Q: The target is a BLUF domain-containing protein from Brevundimonas variabilis: MATELLRVVYRSRSTLHSDNVEELDKIFKKAHANNRRDKLTGCLAHPDGYFVQVIEGEKYKVQALMGRLALDNRHAEIATIGQWLTPSRLFSGWAMARPDLTPLSLQSLRMIKEVGCGSQITAIMLTLVEKSVGFYSLV

The starting nanobody, numbered sequentially along its chain, is: QVQLQESGGGLVQPGGSLRLSCAASGSTEGVLLYGWYRQPPGKQREWVATILESGRPLYADSVKGRFAISRDNAKNTVYLQMNDLKPEDTAVYYCNAFANGRNSWGQGTQVTVSS

A model of the two together, with the target as the first chain:
């Protein structure tokens, strides 16, 4: 049997101001370290008052991460936009990619709830990471 | 303000091929993604394929290896080459563009795979 991965896309309301760069950097650094440990890959963005994350990896590890996220007070109102089994990773080079948020990319992510589909949000996040080449990549 | 028009649907036997086209017009320079979705009879619309701005294609598992998405930027046209078609591929196929935080959809083109 091939090992299947779980991919989850969620959006949550941030309790952090978007200008709190120090705390956001701590979140990304901690997410990167934890994901490297658990062999998780994905992408995390903080578009104006929201977190949007794609996370992929071994099912138990992804579910455990979702459980820890539910207890994190730096966000609330976690909404799973999609989850599915997949045979392969989309973010295999990144324990936690952090897309460079320009005004255009920020506008795209702010409208995510109107997109309505986990696969489309995943594609948007991947595009933004590819446009940010060299800044926040690496496992 | 992206307008999308699909073409190339039709009736085809199992194992056959079709090529769908999606002509994009209007303010296309801000499009981040183009994609194809489908709605089988009596079912919800489902994702089929996406082409990223970089040209990288992504596919649903059910079509991987049989379908190919591509685009021609000079013609503002997105293609879906569908090979080895199966009865479960029967659906209305919709072209999609994501730009400026908004989706645009075409009117759809019917693909029917039947002997």
């Amino acid at each position: 049997m091939a090992t299947e991965l779980l991919r989850v896309v969620y959006r949550s309301r941030s309790t952090l101001h978007s200008d709190n760069v120090e705390e956001l950097d701590k979140i990304f650094k901690k997410a990167h370290a934890n994901n490297r440990r658990d062999k998780l890959t994905g992408c995390l963005a903080h578009p104006d008052g929201y977190f949007v994350q794609v996370i992929e990896g071994e099912k138990y590890k992804v579910q455990a991460l979702m459980g820890r996220l539910a207890l994190d007070n730096r966000h609330a109102e976690i909404a799973t936009i999609g989850q599915w089994l997949t045979p392969s990773r989309l973010f295999s080079g990144w324990a936690m990619a952090r897309p460079d948020l320009t005004p255009l990319s920020l506008q795209s992510l702010r409208m995510i709830k109107e997109v309505g589909c986990g696969s489309q949000i995943t594609a948007i996040m991947l595009t933004l990471v590819e446009k940010s080449v060299g800044f926040y990549s690496l496992v | 303000q992206v307008q999308l028009q699909e073409s190339g649907g039709g009736l085809v036997q199992p194992g056959g091929s079709l090529r769908l086209s999606c002509a994009a017009s209007g303010s296309t320079e801000g499009v981040l993604l183009y994609g194809w979705y489908r709605q089988p009879p009596g079912k919800q619309r489902e994702w089929v394929a996406t082409i990223l701005e970089s040209g990288r294609p992504l596919y649903a598992d059910s079509v991987k290896g049989r379908f190919a998405i591509s685009r021609d930027n000079a013609k503002n046209t997105v293609y879906l080459q569908m090979n080895d078609l199966k009865p479960e591929d029967t659906a209305v196929y919709y072209c999609n563009a994501f730009a400026n935080g908004r989706n645009s959809w075409g009117q759809g083109t019917q693909v029917t795979v039947s002997s």

A: All structures and outcomes here are computed predictions, so real binding may differ.

Q: What does L33V/L52F/G101E do to the nanobody?

A: It is expected to hurt greatly. In the starting design, the binder's Leu33 in CDR1 and Leu52 in CDR2 cover Ala123, Ile124 and Leu126 on a target helix, while Gly101 in CDR3 makes little contact. The variant cannot be placed reliably, so the cause is unclear. The starting design remains the reference.

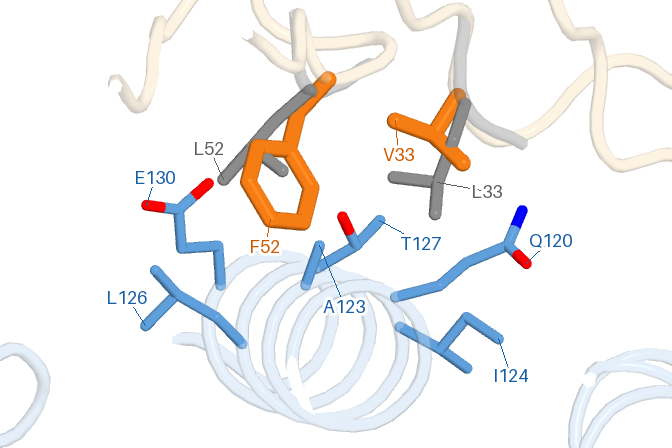
L33V and L52F are laid onto the earlier pose near target Ala123, Ile124 and Leu126, with old side chains gray, new ones orange and target residues blue. The close-ups each come from a single predicted structure, whose polar contacts are dashed; only those that persist from model to model count as bonds in the text.

Q: What about L52F/F98I?

A: This is a far poorer predicted binder. The binder's Phe98 in CDR3 lies against target Ser108 and Ile124 in the reference. Losing its ring may matter, but no dependable pose emerges to separate the two edits.

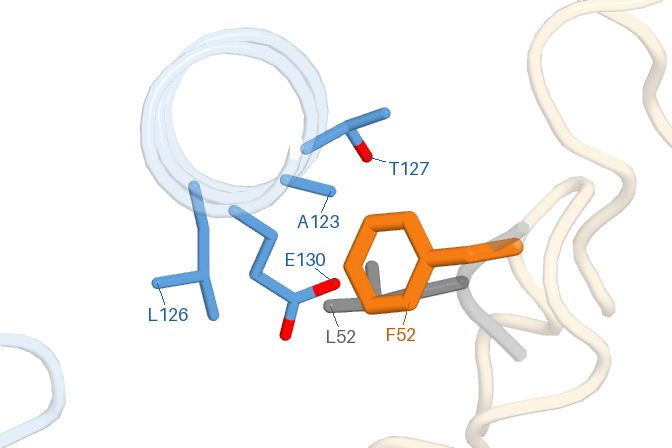
L52F is shown beside target Ala123, Leu126, Thr127 and Glu130.

Q: And L58M/G101W?

A: The pair is predicted to be helpful and becomes the reference. The binder's Trp101 reaches target Leu101, Pro103 and Leu104, a nonpolar patch that glycine has no side chain to cover. That plausibly outweighs two losses: binder position 58 in CDR2 keeps target Ala123 but leaves Leu126, and the binder's Phe98 leaves target Ser108.

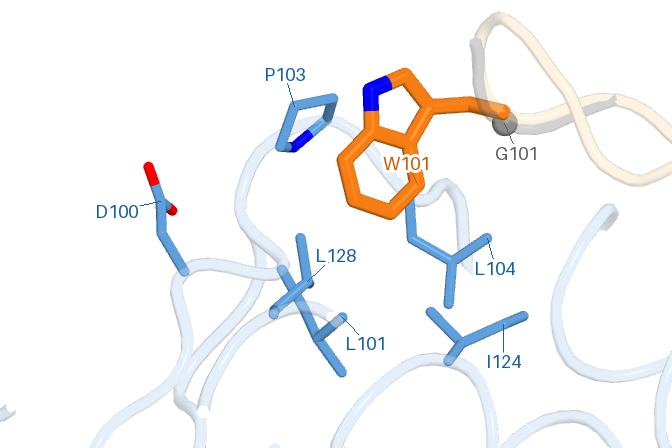
G101W is shown near target Leu101, Pro103 and Leu104, with the old binder laid onto the new pose.

Q: How does L33F/Y59N/W101Y fare?

A: It is a better predicted binder and the new reference. The binder's Phe33 meets target Gln120 and Ala123, its Tyr101 rests on Leu104 and Ser105, and its Asn59 just brushes Trp84. The pose moves, giving up contacts with target Leu126 and Glu130 but drawing in the binder's framework: Tyr37 hydrogen-bonds to target Gln120, and Trp47 bonds to target Ser119 and leans on Trp84. The binder's Met58 now nestles among target Trp84, Leu90, Ser119 and Thr122. This new seating may explain the gain, though no single edit can be credited.

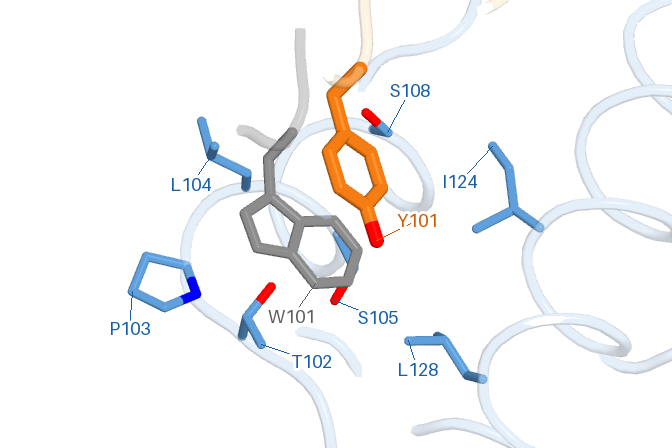
W101Y is shown beside target Leu104, Ser105 and Ser108.

Q: What happens with R56G/F98Y?

A: It is predicted to be very harmful. Glycine removes the CDR2 side chain that touches target Leu90, and tyrosine adds a polar hydroxyl to the ring beside target Ile124. Either could be costly, but the variant's placement is too uncertain to tell.

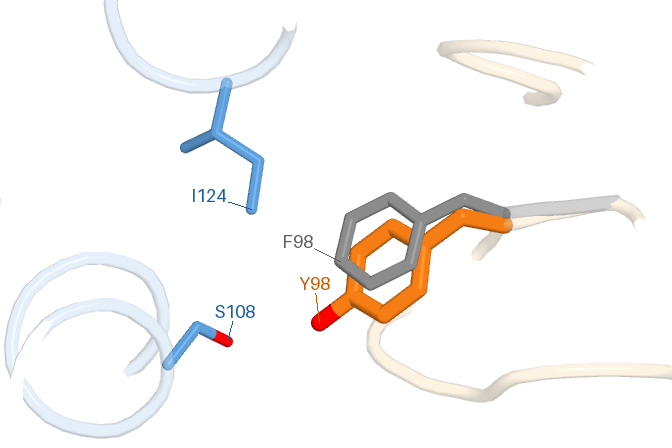
F98Y is laid onto the earlier pose near target Ser108 and Ile124.

Q: And L32H/F33I, both in CDR1?

A: They are expected to hurt badly. The binder's His32 loses the contact leucine makes with target Thr127, and its Ile33 trades target Gln120 for Ile124. The hydrogen bond from binder Tyr37 to Gln120 also goes, suggesting a looser hold on the helix.

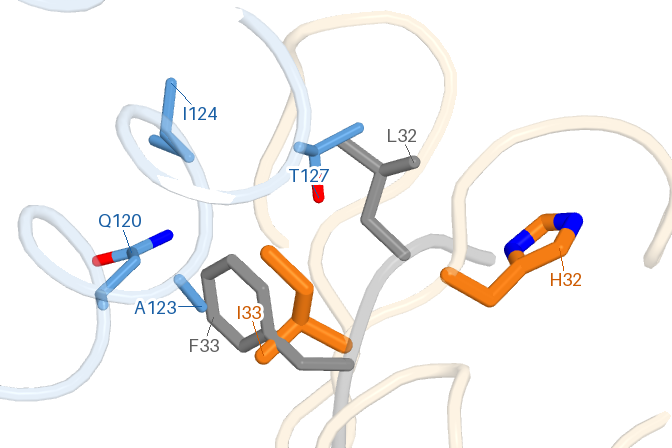
L32H and F33I are shown with target Gln120, Ala123, Ile124 and Thr127.

Q: What does L32G/R56T do?

A: It gives a much poorer predicted binder. The smaller residues only graze target Thr127 and Leu90, which their predecessors lie against. The binder also shifts, and its Trp47 and Thr50 lose their hydrogen bonds to target Ser119. The original side chains may help steady the pose.

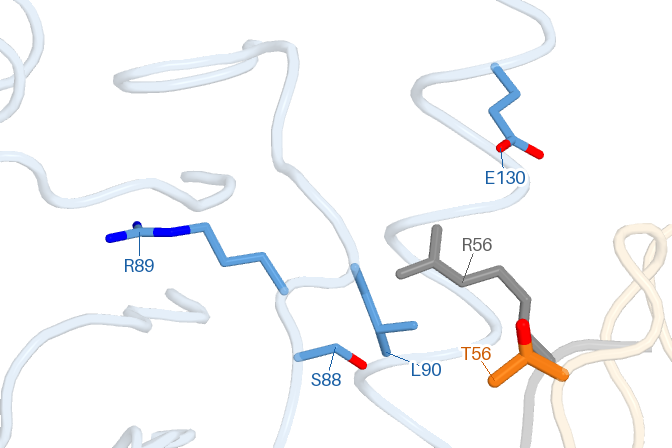
R56T is shown near target Ser88, Arg89, Leu90 and Glu130.

Q: How about M58L/Y101G?

A: Restoring these starting residues is predicted to be very harmful. Of methionine's partners on the target, leucine keeps only Leu90, perhaps because a branched chain fits the hollow less well. Glycine largely gives up target Leu104, and the bonds to target Ser119 disappear.

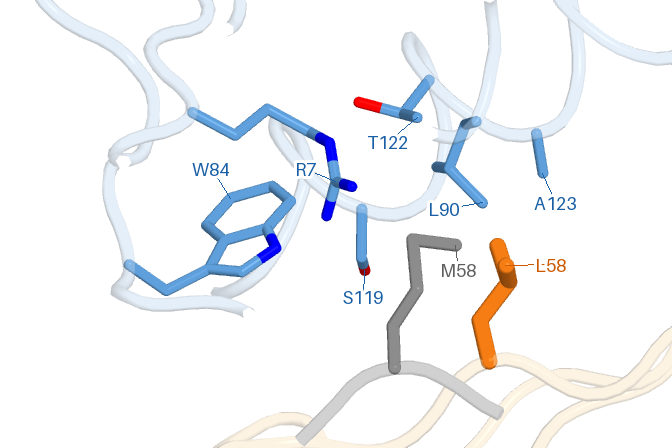
M58L is shown among target Trp84, Leu90, Ser119 and Thr122.

Q: And F33V/M58L/N59Y?

A: This is expected to hurt severely. The binder's Val33 leaves target Gln120, its Leu58 moves toward Ala123 and Leu126, and its Tyr59 finds no lasting partner. The shifted pose resembles the starting one, and its new contacts apparently cannot replace the framework's hydrogen bonds to target Ser119 and Gln120.

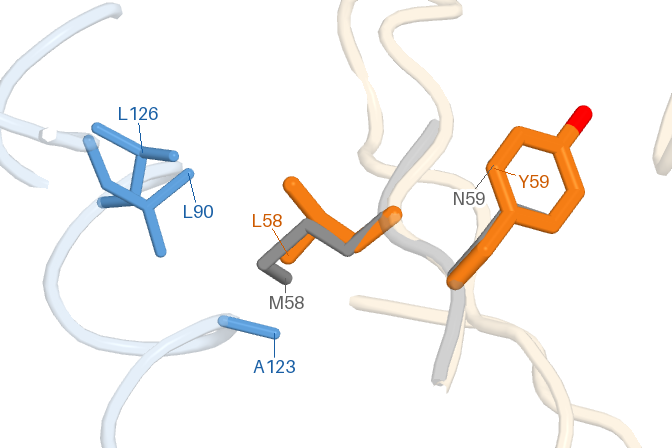
M58L and N59Y are shown with target Leu90, Ala123 and Leu126, the old binder laid onto the new pose.

Q: What comes of F33L/F98V?

A: The result is a far poorer predicted binder. Both edits replace aromatic rings that cover target Gln120, Ala123 and Ile124 with smaller aliphatic groups. These may cover the helix too thinly, although there is no trustworthy pose to confirm it.

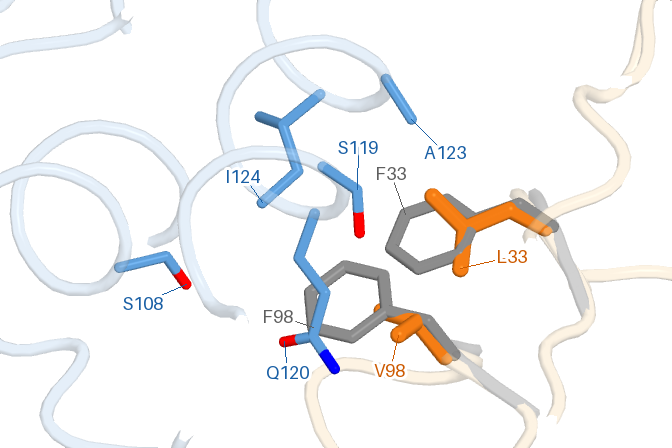
F33L and F98V are laid onto the earlier pose near target Gln120, Ala123 and Ile124.

Q: What about R56V/M58W/N96Q?

A: It is predicted to be highly harmful. In the reference, the binder's Arg56 and Met58 share target Leu90, and its Asn96 in CDR3 skims target Gln120. Tryptophan might overfill methionine's space, but with three edits and no reliable placement, that is conjecture.

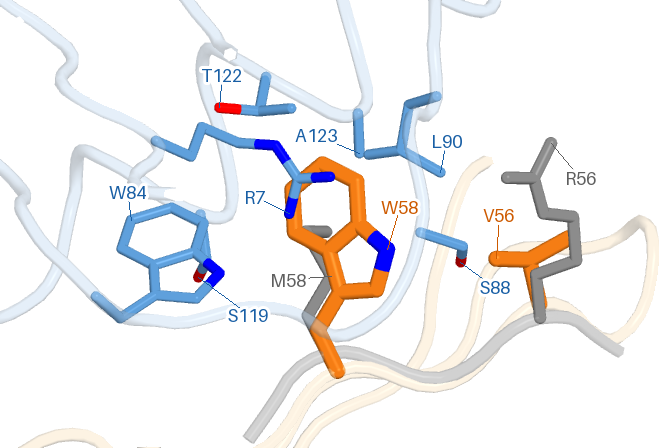
R56V and M58W are laid onto the earlier pose near target Trp84, Leu90 and Thr122.

Q: How does F33V/Y101G compare?

A: It is a poorer predicted binder. The binder's Val33 swaps target Gln120 for Ile124, and its Gly101 replaces contact with Leu104 and Ser105 by a backbone hydrogen bond to Ser108. The pose shifts, losing the bonds to target Ser119 but regaining Leu126 and Glu130, which may partly compensate.

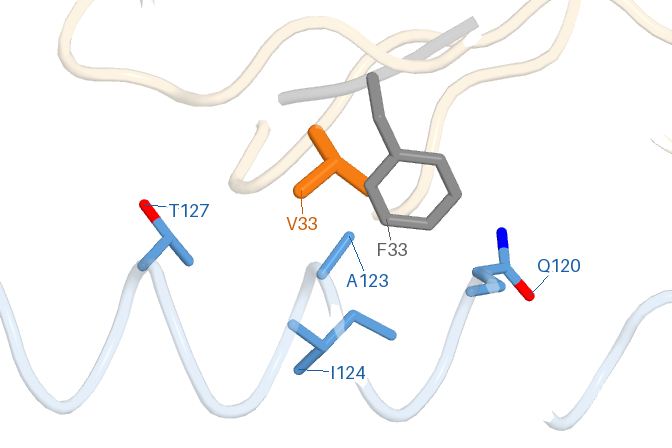
F33V is shown beside target Gln120, Ala123 and Ile124.

Q: And F33I/R56K?

A: This pair is expected to hurt. The binder's Ile33 still touches target Gln120 and Ala123, and its Lys56 keeps both the positive charge and the contact with target Leu90. The cost seems indirect: binder Tyr37 loses its bond to Gln120, and binder Met58 comes away from Leu90.

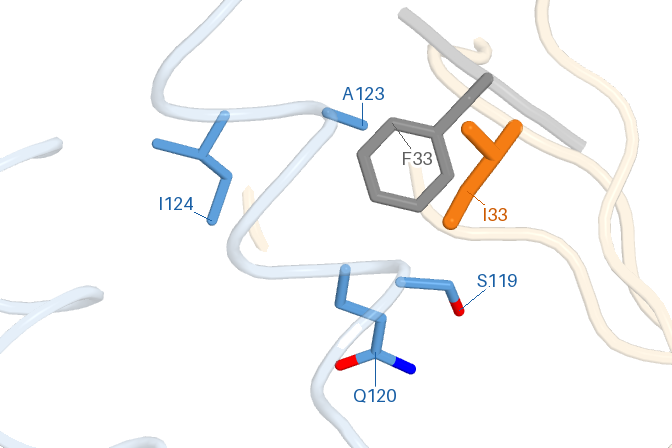
F33I is shown with target Ser119, Gln120, Ala123 and Ile124.

Q: What does F33I/L52F/R56Y do?

A: It is predicted to be very harmful. The binder's Phe52 spreads from target Ala123 onto Leu90, Thr122 and Leu126, its Tyr56 hydrogen-bonds to Arg7, Thr86 and Ser88, and its Ile33 adds Ser119. These gains do not explain the outcome. Binder Met58 does lose target Leu90 and Thr122, so the new rings may crowd it out.

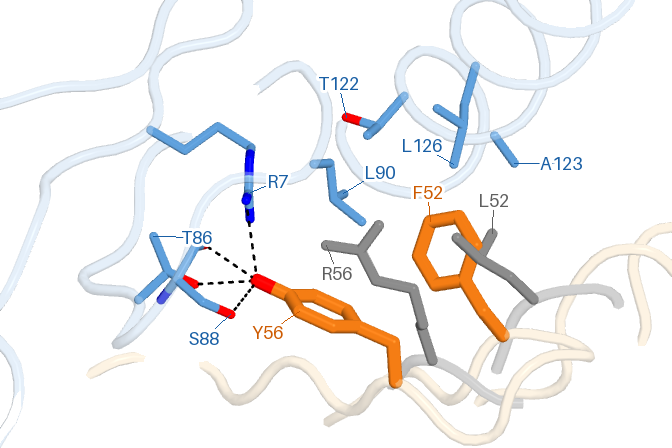
L52F and R56Y are shown among target Arg7, Thr86, Ser88, Leu90 and Thr122.

Q: How about V31I/E53S?

A: It is expected to help, and both edits join the reference. Neither binder position, in CDR1 and CDR2 respectively, touches the target steadily before or after, so direct contacts offer no explanation. The binder's Phe33 does extend onto target Ile124, which hints at a subtle adjustment of the loops.

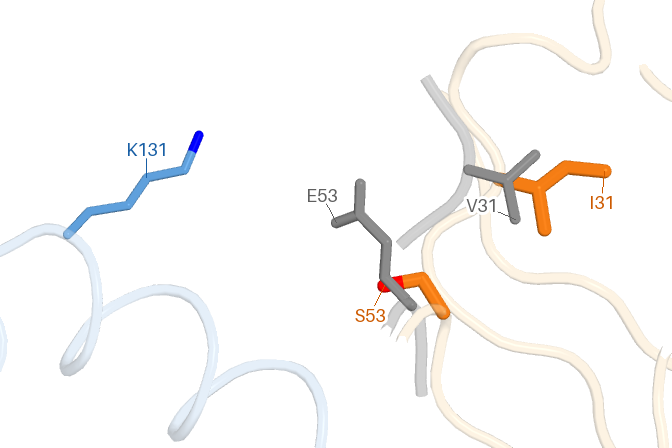
V31I and E53S are shown with target Lys131.

Q: What happens with F33L/Y101G?

A: It makes a much poorer predicted binder. The binder's Leu33 loses target Gln120, and its Gly101 loses Leu104. The pose slides toward target Leu126 and Glu130 at the expense of Trp84 and the Ser119 bonds, suggesting that the two rings together help seat the framework.

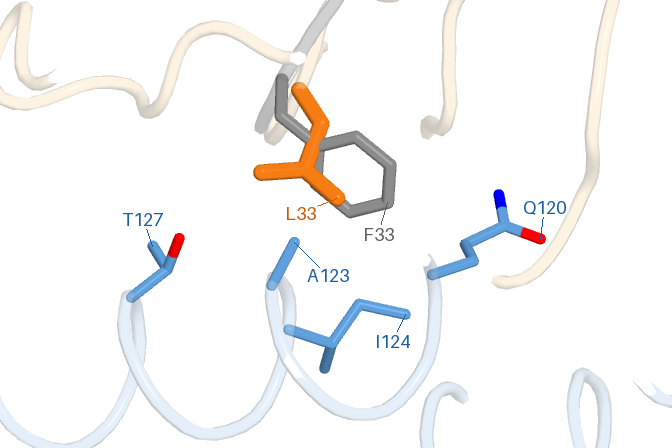
F33L is shown near target Gln120, Ala123 and Ile124, with the old binder laid onto the new pose.

Q: And F33S/F98I?

A: These edits are expected to hurt greatly. Both binder rings touch target Ile124 in the reference, and a small polar serine and a branched isoleucine probably cannot replace their broad nonpolar faces. The variant's own contacts are too uncertain to read.

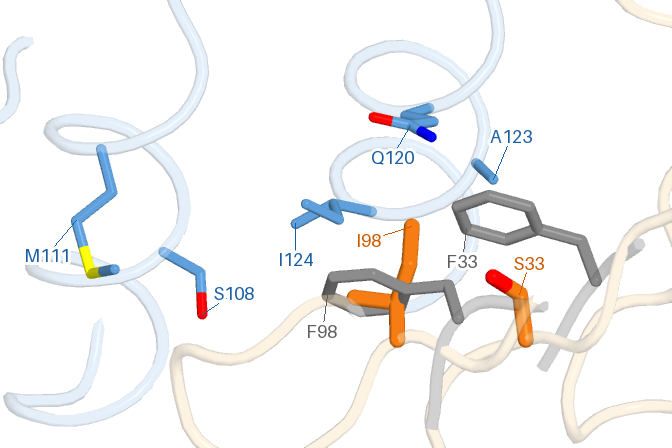
F33S and F98I are shown with target Ser108, Gln120, Ala123 and Ile124.

Q: What about R56Y/F98T?

A: It is predicted to be strongly harmful. In the reference, the binder's Arg56 lies on target Leu90 and forms a salt bridge with Glu130, which tyrosine cannot do, while threonine offers target Ile124 less surface than phenylalanine. No credible pose results. Since an earlier variant with R56Y keeps a pose, suspicion falls more on F98T.

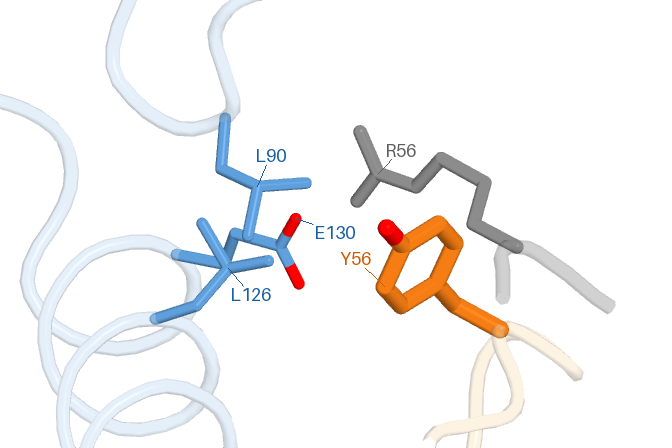
R56Y is shown near target Leu90, Leu126 and Glu130.

Q: Which design is best overall?

A: The one carrying V31I/L33F/E53S/L58M/Y59N/G101Y, a far better predicted binder than the starting design: QVQLQESGGGLVQPGGSLRLSCAASGSTEGILFYGWYRQPPGKQREWVATILSSGRPMNADSVKGRFAISRDNAKNTVYLQMNDLKPEDTAVYYCNAFANYRNSWGQGTQVTVSS

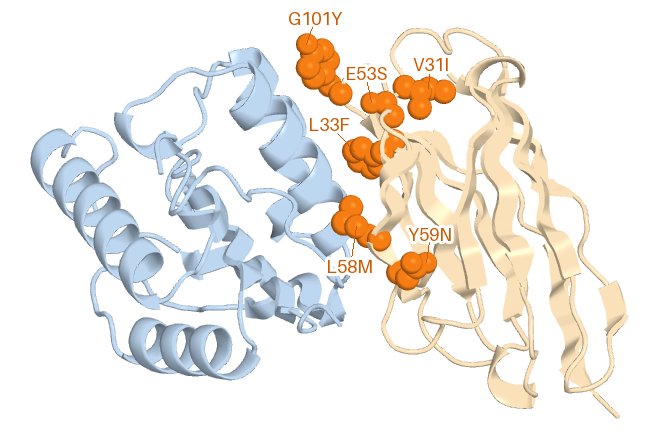
The whole final complex is shown with the target pale blue, the binder pale orange and side chains that differ from the start as orange spheres.

Q: So what does this target want from a binder?

A: The predictions favor aromatic cover for its helices: the binder's Phe33 over target Gln120, Ala123 and Ile124, its Phe98 on Ile124, and its Tyr101 on Leu104. In CDR2 they favor a flexible Met58 among target Trp84, Leu90, Ser119 and Thr122, a moderately sized Leu52 on target Ala123, and a long, positive Arg56 spanning target Leu90 and Glu130.

Polar contacts complete the fit. The binder's Tyr37, Asn96 and Asn103 hydrogen-bond to target Gln120, and its Trp47 and Thr50 to Ser119. Its Asp61 bonds to the backbone of target Leu85, and its Lys64 pairs with target Glu4.

The predictions disfavor replacing the binder's Phe98, since every variant that does so lacks a reliable pose. They also disfavor shrinking binder positions 33 or 101 to nonaromatic residues, putting phenylalanine at 52, or exchanging Leu32, Arg56 or Met58. Because the edits always come in groups, each preference is an inference. Overall, the favored designs keep the framework seated against target Trp84, Ser119 and Gln120, and extra contacts elsewhere are no guarantee of a gain.